User: Which surface of the target does this nanobody cover? The target is a DUF721 domain-containing protein from Candidatus Falkowbacteria.

Target sequence: MFTPIKNILISNVKSSGFSRQVDAAQAIEFFDKVIVEIFGSNVREKAKALYFKNQSLTIACLSSVFIQEMYLRRSKIIREINKKLGGEVVKSLKFRI

Starting nanobody: DVQLVESGGGLVQPGGSLRLSCAASESISSFNRLAWYRQGPGEQRELVAVILQSGSTLYADSVKGRFTISRDNAKNMVYLLMSNLRPEDTAVYYCNRNSNAPWGQGTQVTVSS

Predicted complex (target, then binder):
């Protein structure tokens, strides 16, 4: 395979483990923005993203009733987070109390 | 889109310090993140430091403990305070929102004895 070396080196950003750590941190922050957009600002007291691992975002929820509300909208939540990230970074949501 | 202009680079001896500045053409308070990248001679750009909208900061291992990213939303400025500089820090430094946004001219940092 042949590609002009100068153009590749100038135009591309190096892929790194640090870039993935940043994506994880951003996914957590984007979750907070996205659920406010979908559910309103009171949701901040009912759900919080805990961590992102293995393409899955783990979310703590105040109650099982609210888990069901979030689960019903899970595809929309994932789409909106990934839209803000600019790629398919989040594949699934995990909910817990 | 928002134009970001880098400045503050220069020639510095090993162990020295520099503060880079990045001026935005519009308000940065709503930006989800701002970051510094660098590109050494013959290398790809690499992500160096990130500040998120929350104020949380993240650093590449190569600069952790030596570099500090900060932002001033009132002045629409992003900064990179670089301390204990080493020859391997020699690069053109860029600020940007993400790797898909247009790049500025950057600012050259050269660390040489």
């Amino acid at each position: 395979m042949f590609t002009p070396i100068k153009n590749i080196l100038i135009s591309n950003v190096k892929s790194s483990g640090f870039s993935r750590q940043v994506d994880a941190a951003q996914a957590i922050e984007f979750f907070d923005k996205v659920i406010v957009e979908i559910f309103g600002s009171n949701v901040r007291e009912k759900a919080k993203a805990l961590y992102f691992k293995n393409q899955s975002l783990t979310i703590a929820c105040l109650s099982s009733v609210f888990i069901q509300e979030m689960y019903l909208r899970r595809s929309k939540i994932i789409r909106e987070i990934n839209k803000k990230l600019g790629g398919e970074v989040v594949k699934s949501l995990k909910f817990r109390i | 889109d928002v134009q970001l202009v880098e400045s503050g680079g220069g020639l510095v001896q090993p162990g020295g310090s520099l503060r880079l500045s990045c001026a935005a053409s519009e308000s940065i308070s709503s930006f989800n993140r701002l970051a510094w990248y660098r590109q050494g001679p013959g290398e790809q750009r690499e992500l160096v430091a990130v500040i998120l909208q929350s104020g949380s900061t993240l650093y590449a291992d190569s600069v952790k403990g030596r570099f500090t990213i900060s932002r001033d939303n009132a002045k629409n400025m992003v900064y990179l305070l670089m301390s204990n500089l080493r020859p391997e820090d020699t690069a053109v430094y860029y600020c940007n929102r993400n790797s898909n946004a247009p790049w500025g001219q950057g600012t050259q940092v050269t660390v040489s004895s």

Expert: It covers a loop carrying target N12, V13 and K14, and a helical surface running from target F18 to K33. The nanobody's framework and CDR3 meet the loop, while CDR1, CDR2 and further framework residues lie along the helix. Numbering is sequential along each chain, not by an antibody scheme, and all mutations are in the nanobody. Every structure and change in binding here is a prediction, with nothing measured at the bench.

User: What do V50M and Y59V do to the starting design?

Expert: This variant is expected to be a much weaker binder. In CDR2, V50 rests against target V22 and Y59 grazes target F18, but the variant has no reliable placement on the target. Methionine may be too long for its space, though either mutation could be responsible.

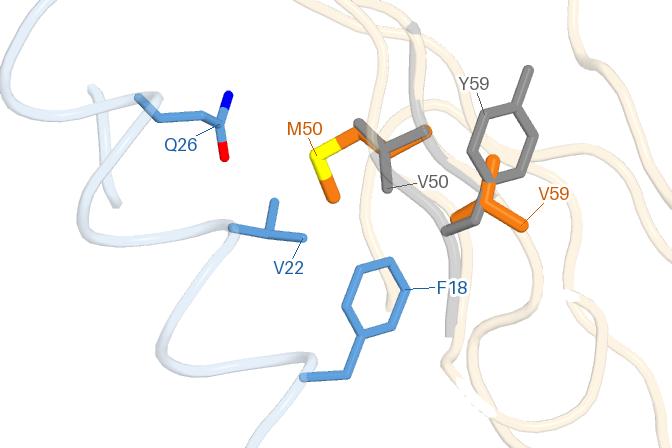
V50M and Y59V, laid onto the earlier pose near target F18, V22 and Q26, with old side chains gray, new ones orange and target residues blue. The close-ups each come from a single predicted structure, whose polar contacts are dashed; a bond that most other predictions lack is treated as absent in the text.

User: And Y59W with S99L?

Expert: The pair is computed to be unfavorable. W59 still only skims target F18. In CDR3, L99 keeps serine's contact with target V13 and reaches target I10. Binder E46 gains a salt bridge to target K14, but binder N32 loses its hydrogen bond to target K33, a loss that may outweigh the additions.

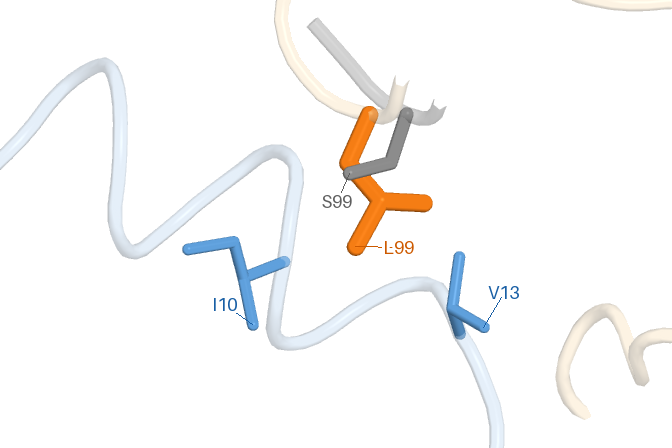
S99L beside target I10 and V13.

User: What about S30Y and R33P in CDR1?

Expert: A weaker binder is expected. Neither residue at position 30 touches the target steadily. Proline stays against target Q26 but cannot supply arginine's hydrogen bond to it. Binder N32 trades its bond to target K33 for bonds to target Q26 and E29, and binder L52 leaves target Q26. The rigid proline may be reshaping the loop.

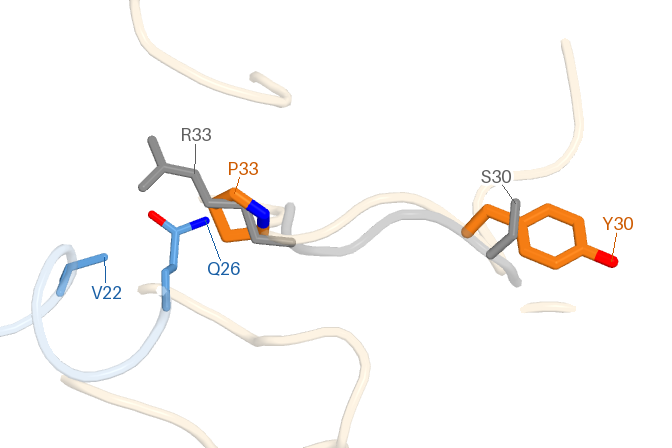
R33P and S30Y, with target V22 and Q26.

User: How do L52I and L58I fare?

Expert: Together they are computed to be highly unfavorable. Of these CDR2 leucines, L52 lies against target Q26 and E29, and L58 against target F18 and A25. With isoleucines, no trustworthy complex emerges. Isoleucine is similarly hydrophobic but branches nearer the backbone, so shape probably matters at one or both positions.

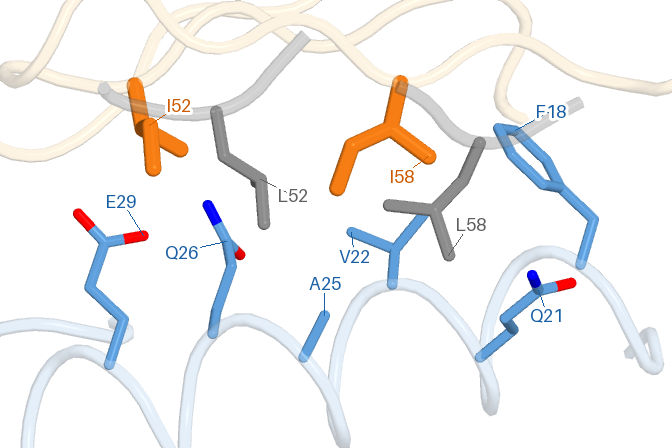
L52I and L58I along target F18, V22, A25, Q26 and E29.

User: What happens with S56R and Y59I?

Expert: The variant is expected to be a stronger binder and becomes the best design so far, with both mutations carried forward. S56 in CDR2 has no steady contact, whereas arginine reaches lightly to target A25 and E29. I59 brushes target F18, as tyrosine does. Positive charge near the glutamate may help, although no salt bridge is evident.

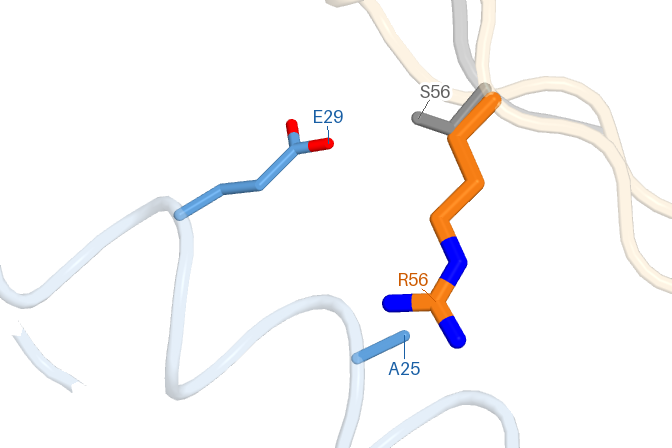
S56R near target A25 and E29.

User: On that design, what about S54Y and S99F?

Expert: These are computed to be strongly unfavorable. S54 in CDR2 hydrogen-bonds to target E29; tyrosine lies against that residue and bonds through the backbone instead. F99 meets target I10 but lacks serine's contact with target V13, and binder V50 loses touch with target F18. The rings may keep the nanobody from seating properly.

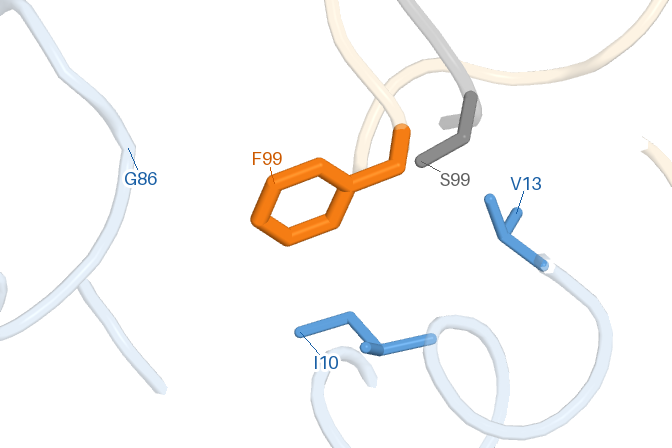
S99F with target I10, V13 and G86.

User: And R33K with L34V?

Expert: A stronger binder is expected, so both CDR1 mutations enter the best design so far. Binder R33 rests on target Q26, while the lysine only grazes target V22 and Q26. Position 34 makes no steady contact either way, and binder E46 leaves target K14. The contacts do not explain the gain.

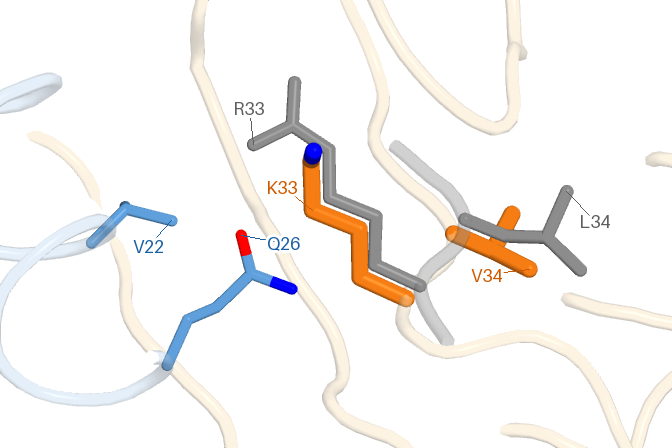
R33K and L34V, with target V22 and Q26.

User: What do S54T and S99Y do?

Expert: They are computed to be unfavorable. Threonine keeps the hydrogen bond to target E29 and also presses against it, while tyrosine keeps the contact with target V13. With no contact lost, the cause is unclear, though extra bulk at either position is a possibility.

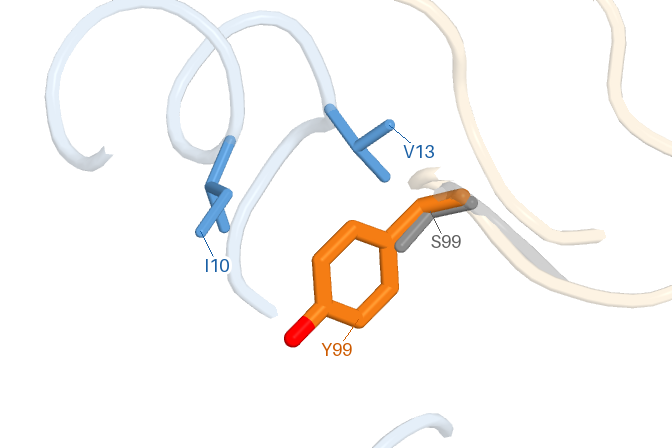
S99Y beside target I10 and V13.

User: Suppose S99Y comes with L58D?

Expert: That variant is expected to be a far weaker binder. It has no dependable pose to compare with L58 on target F18 and A25, or S99 on target V13. Since S99Y does retain a pose alongside S54T, suspicion falls on the aspartate, which would put a charge against a nonpolar patch.

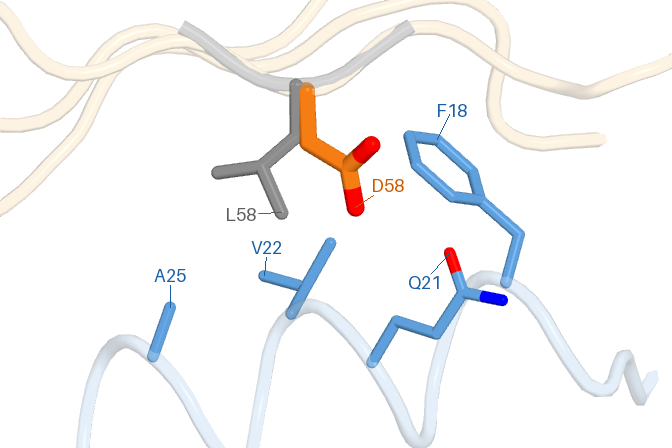
L58D, laid onto the earlier pose near target F18, Q21, V22 and A25.

User: How about V50M with S54D?

Expert: The combination is computed to be very unfavorable. V50 sits against target F18 and V22, and S54 bonds to target E29, but the variant finds no convincing placement. Methionine could crowd the helix, and aspartate could repel the glutamate; these effects cannot be separated here.

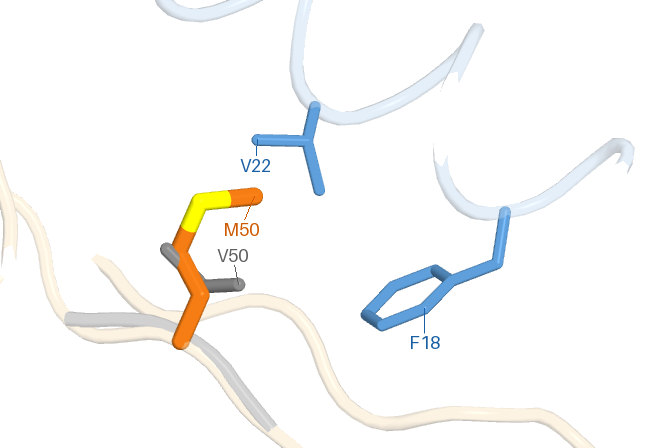
V50M, laid onto the earlier pose beside target F18 and V22.

User: What of S54G and L58H?

Expert: Expect a much weaker binder. Glycine lacks serine's hydroxyl and hardly meets target E29. Histidine keeps leucine's contact with target F18 but exchanges target A25 for V22. The nanobody shifts: binder K33 gains a hydrogen bond to target Q26, while binder N32 loses its bond to target K33. Binder V50 and L52 also lose contacts, suggesting a poorer fit along the helix.

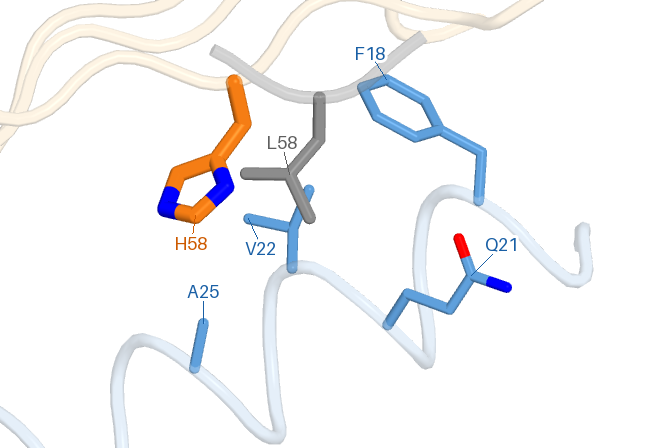
L58H among target F18, Q21, V22 and A25.

User: And L52S with S54Y?

Expert: This pair is computed to be heavily unfavorable. Leucine spans target A25, Q26 and E29, whereas S52 only hydrogen-bonds to target E29. Y54 gives up serine's bond and lies across target E29, F30 and K33. Binder N32 leaves target F30 and K33 for target K84. The new contacts apparently cannot replace the original fit.

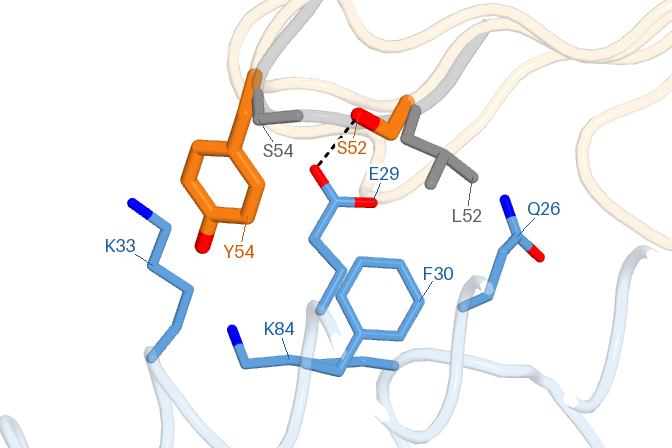
L52S and S54Y, with the old binder laid onto the new pose near target Q26, E29, F30, K33 and K84.

User: What about L52I together with R56F?

Expert: The variant is expected to be a weaker binder. I52 touches the same residues as leucine. F56 settles against target A25 but loses arginine's light contact with target E29, along with its charge. Binder N32 gains a backbone bond to target Q26 and again loses its bond to target K33. Either loss could contribute.

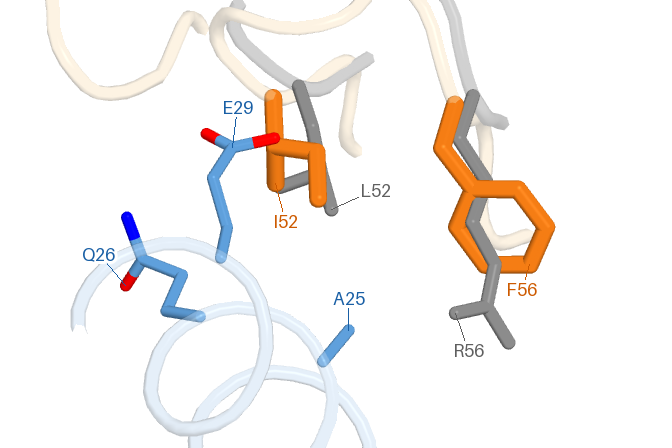
L52I and R56F against target A25, Q26 and E29.

User: How do R56K and I59Y compare with the best design so far?

Expert: Binding is computed to be about the same, and neither is kept. Lysine skims target A25 and E29 as arginine does, and tyrosine likewise skims target F18. Binder E46 regains target K14, while binder L58 loses target A25. Either positive residue seems to serve at position 56.

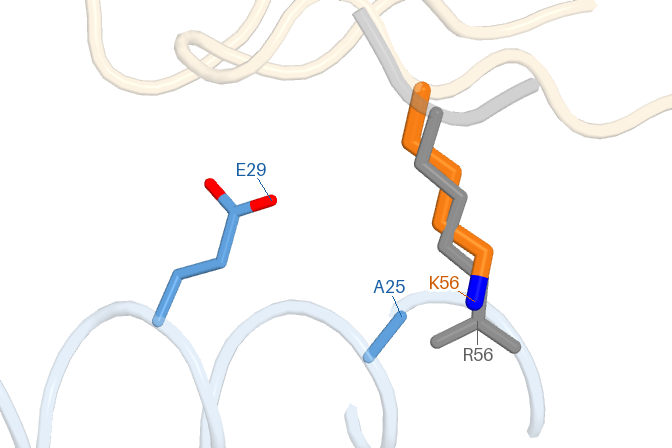
R56K near target A25 and E29.

User: And I59Y with N98S?

Expert: Essentially no change in binding is expected, so the best design so far stands. Position 59 keeps its faint contact with target F18, and position 98 in CDR3 makes no steady contact either way. With tyrosine tolerated again, the earlier gain more likely comes from S56R than Y59I, though neither appears alone.

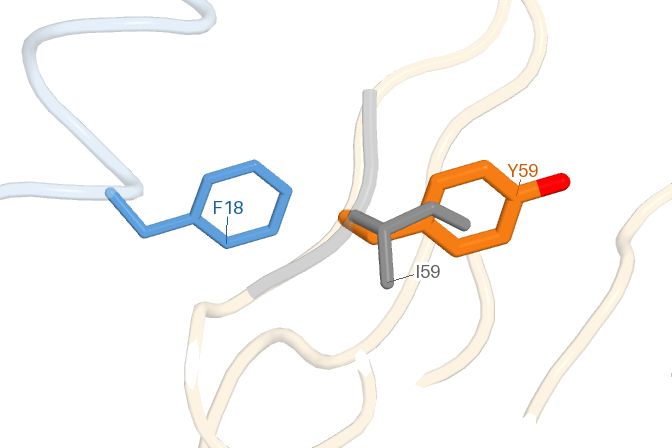
I59Y beside target F18.

User: What do N32D and V50A do?

Expert: They are computed to be favorable, and both join the best design so far. Aspartate stays against target F30 and turns asparagine's hydrogen bond with target K33 into a salt bridge. Alanine keeps target V22 but no longer reaches target F18, and framework L47 gains contact with target V22. Charge pairing, a roomier fit, or both may explain the improvement.

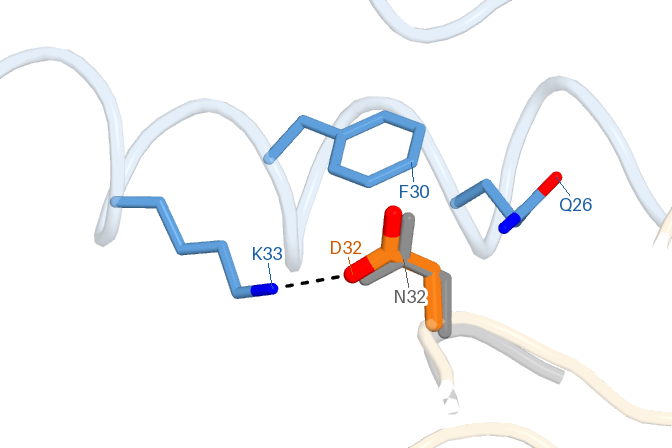
N32D with target Q26, F30 and K33.

User: From there, what about A50K and R56N?

Expert: A far weaker binder is expected. A50 faces target V22 and R56 brushes target A25 and E29, but the variant has no credible docked arrangement. Lysine would force a long, charged chain against a hydrophobic surface, while asparagine removes the positive charge near the glutamate.

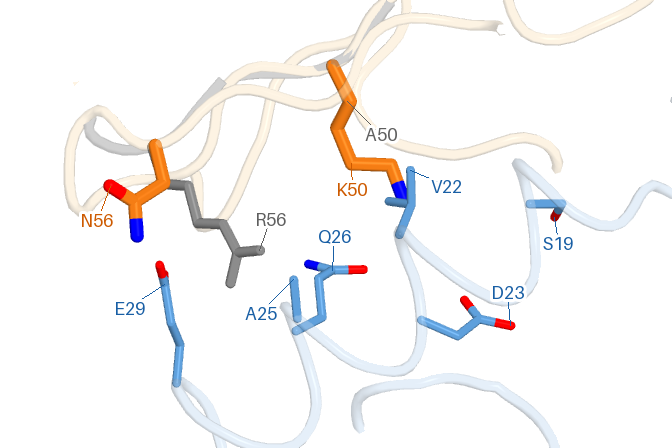
A50K and R56N, laid onto the earlier pose near target S19, V22, D23, A25, Q26 and E29.

User: And S54F with I59T?

Expert: The pair is computed to be unfavorable. Phenylalanine cannot make serine's side-chain hydrogen bond and only grazes target E29. Threonine, like isoleucine, has little contact with target F18. The missing bond is the likelier cause, though it is not isolated.

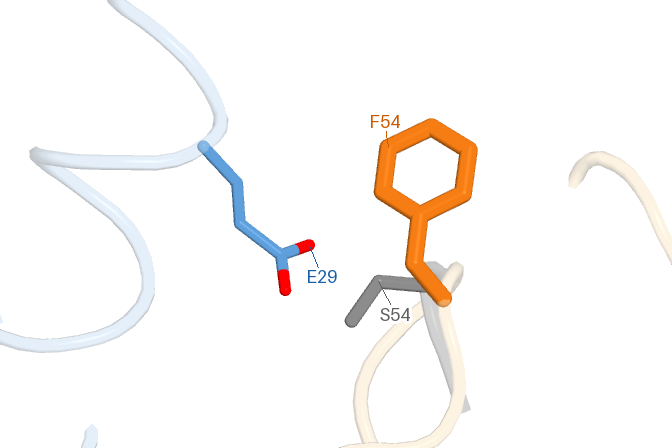
S54F beside target E29.

User: Which design is best overall?

Expert: The one carrying N32D, R33K, L34V, V50A, S56R and Y59I. It is expected to be a much stronger binder than the start, and its interface is modelled with confidence.

Final sequence: DVQLVESGGGLVQPGGSLRLSCAASESISSFDKVAWYRQGPGEQRELVAAILQSGRTLIADSVKGRFTISRDNAKNMVYLLMSNLRPEDTAVYYCNRNSNAPWGQGTQVTVSS

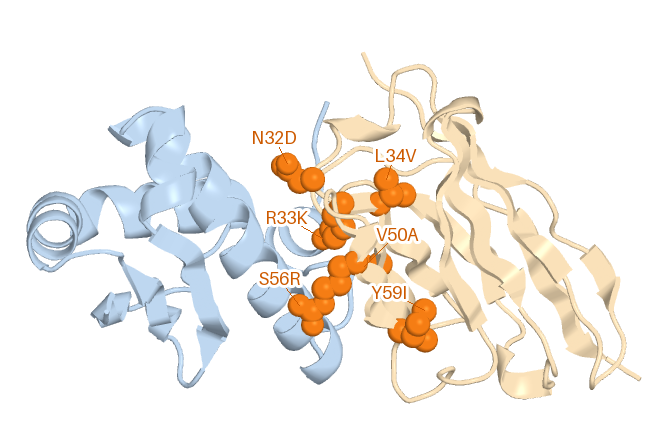
The final complex, with the target pale blue, the binder pale orange and side chains that differ from the start as orange spheres.

User: So what does this target want from a binder?

Expert: The predictions favor hydrophobic cover for target F18, V22 and A25, supplied by binder L47, L58, A60 and a small residue at 50, with L52 extending over target Q26 and E29. Further along the helix they favor polar partners: binder D32 and Q53 for target K33, S54 for target E29, and arginine or lysine nearby at 56. At the loop, binder R45 pairs its backbone with target N12 and K14, while binder Y37, S99 and W103 surround target V13. The framework contacts are not tested by mutation.

The predictions argue against long side chains at binder position 50, polar or charged ones at 58, bulky ones at 99, and replacing S54 or either CDR2 leucine, even conservatively. Because mutations come in pairs, these preferences are inferred from recurring patterns.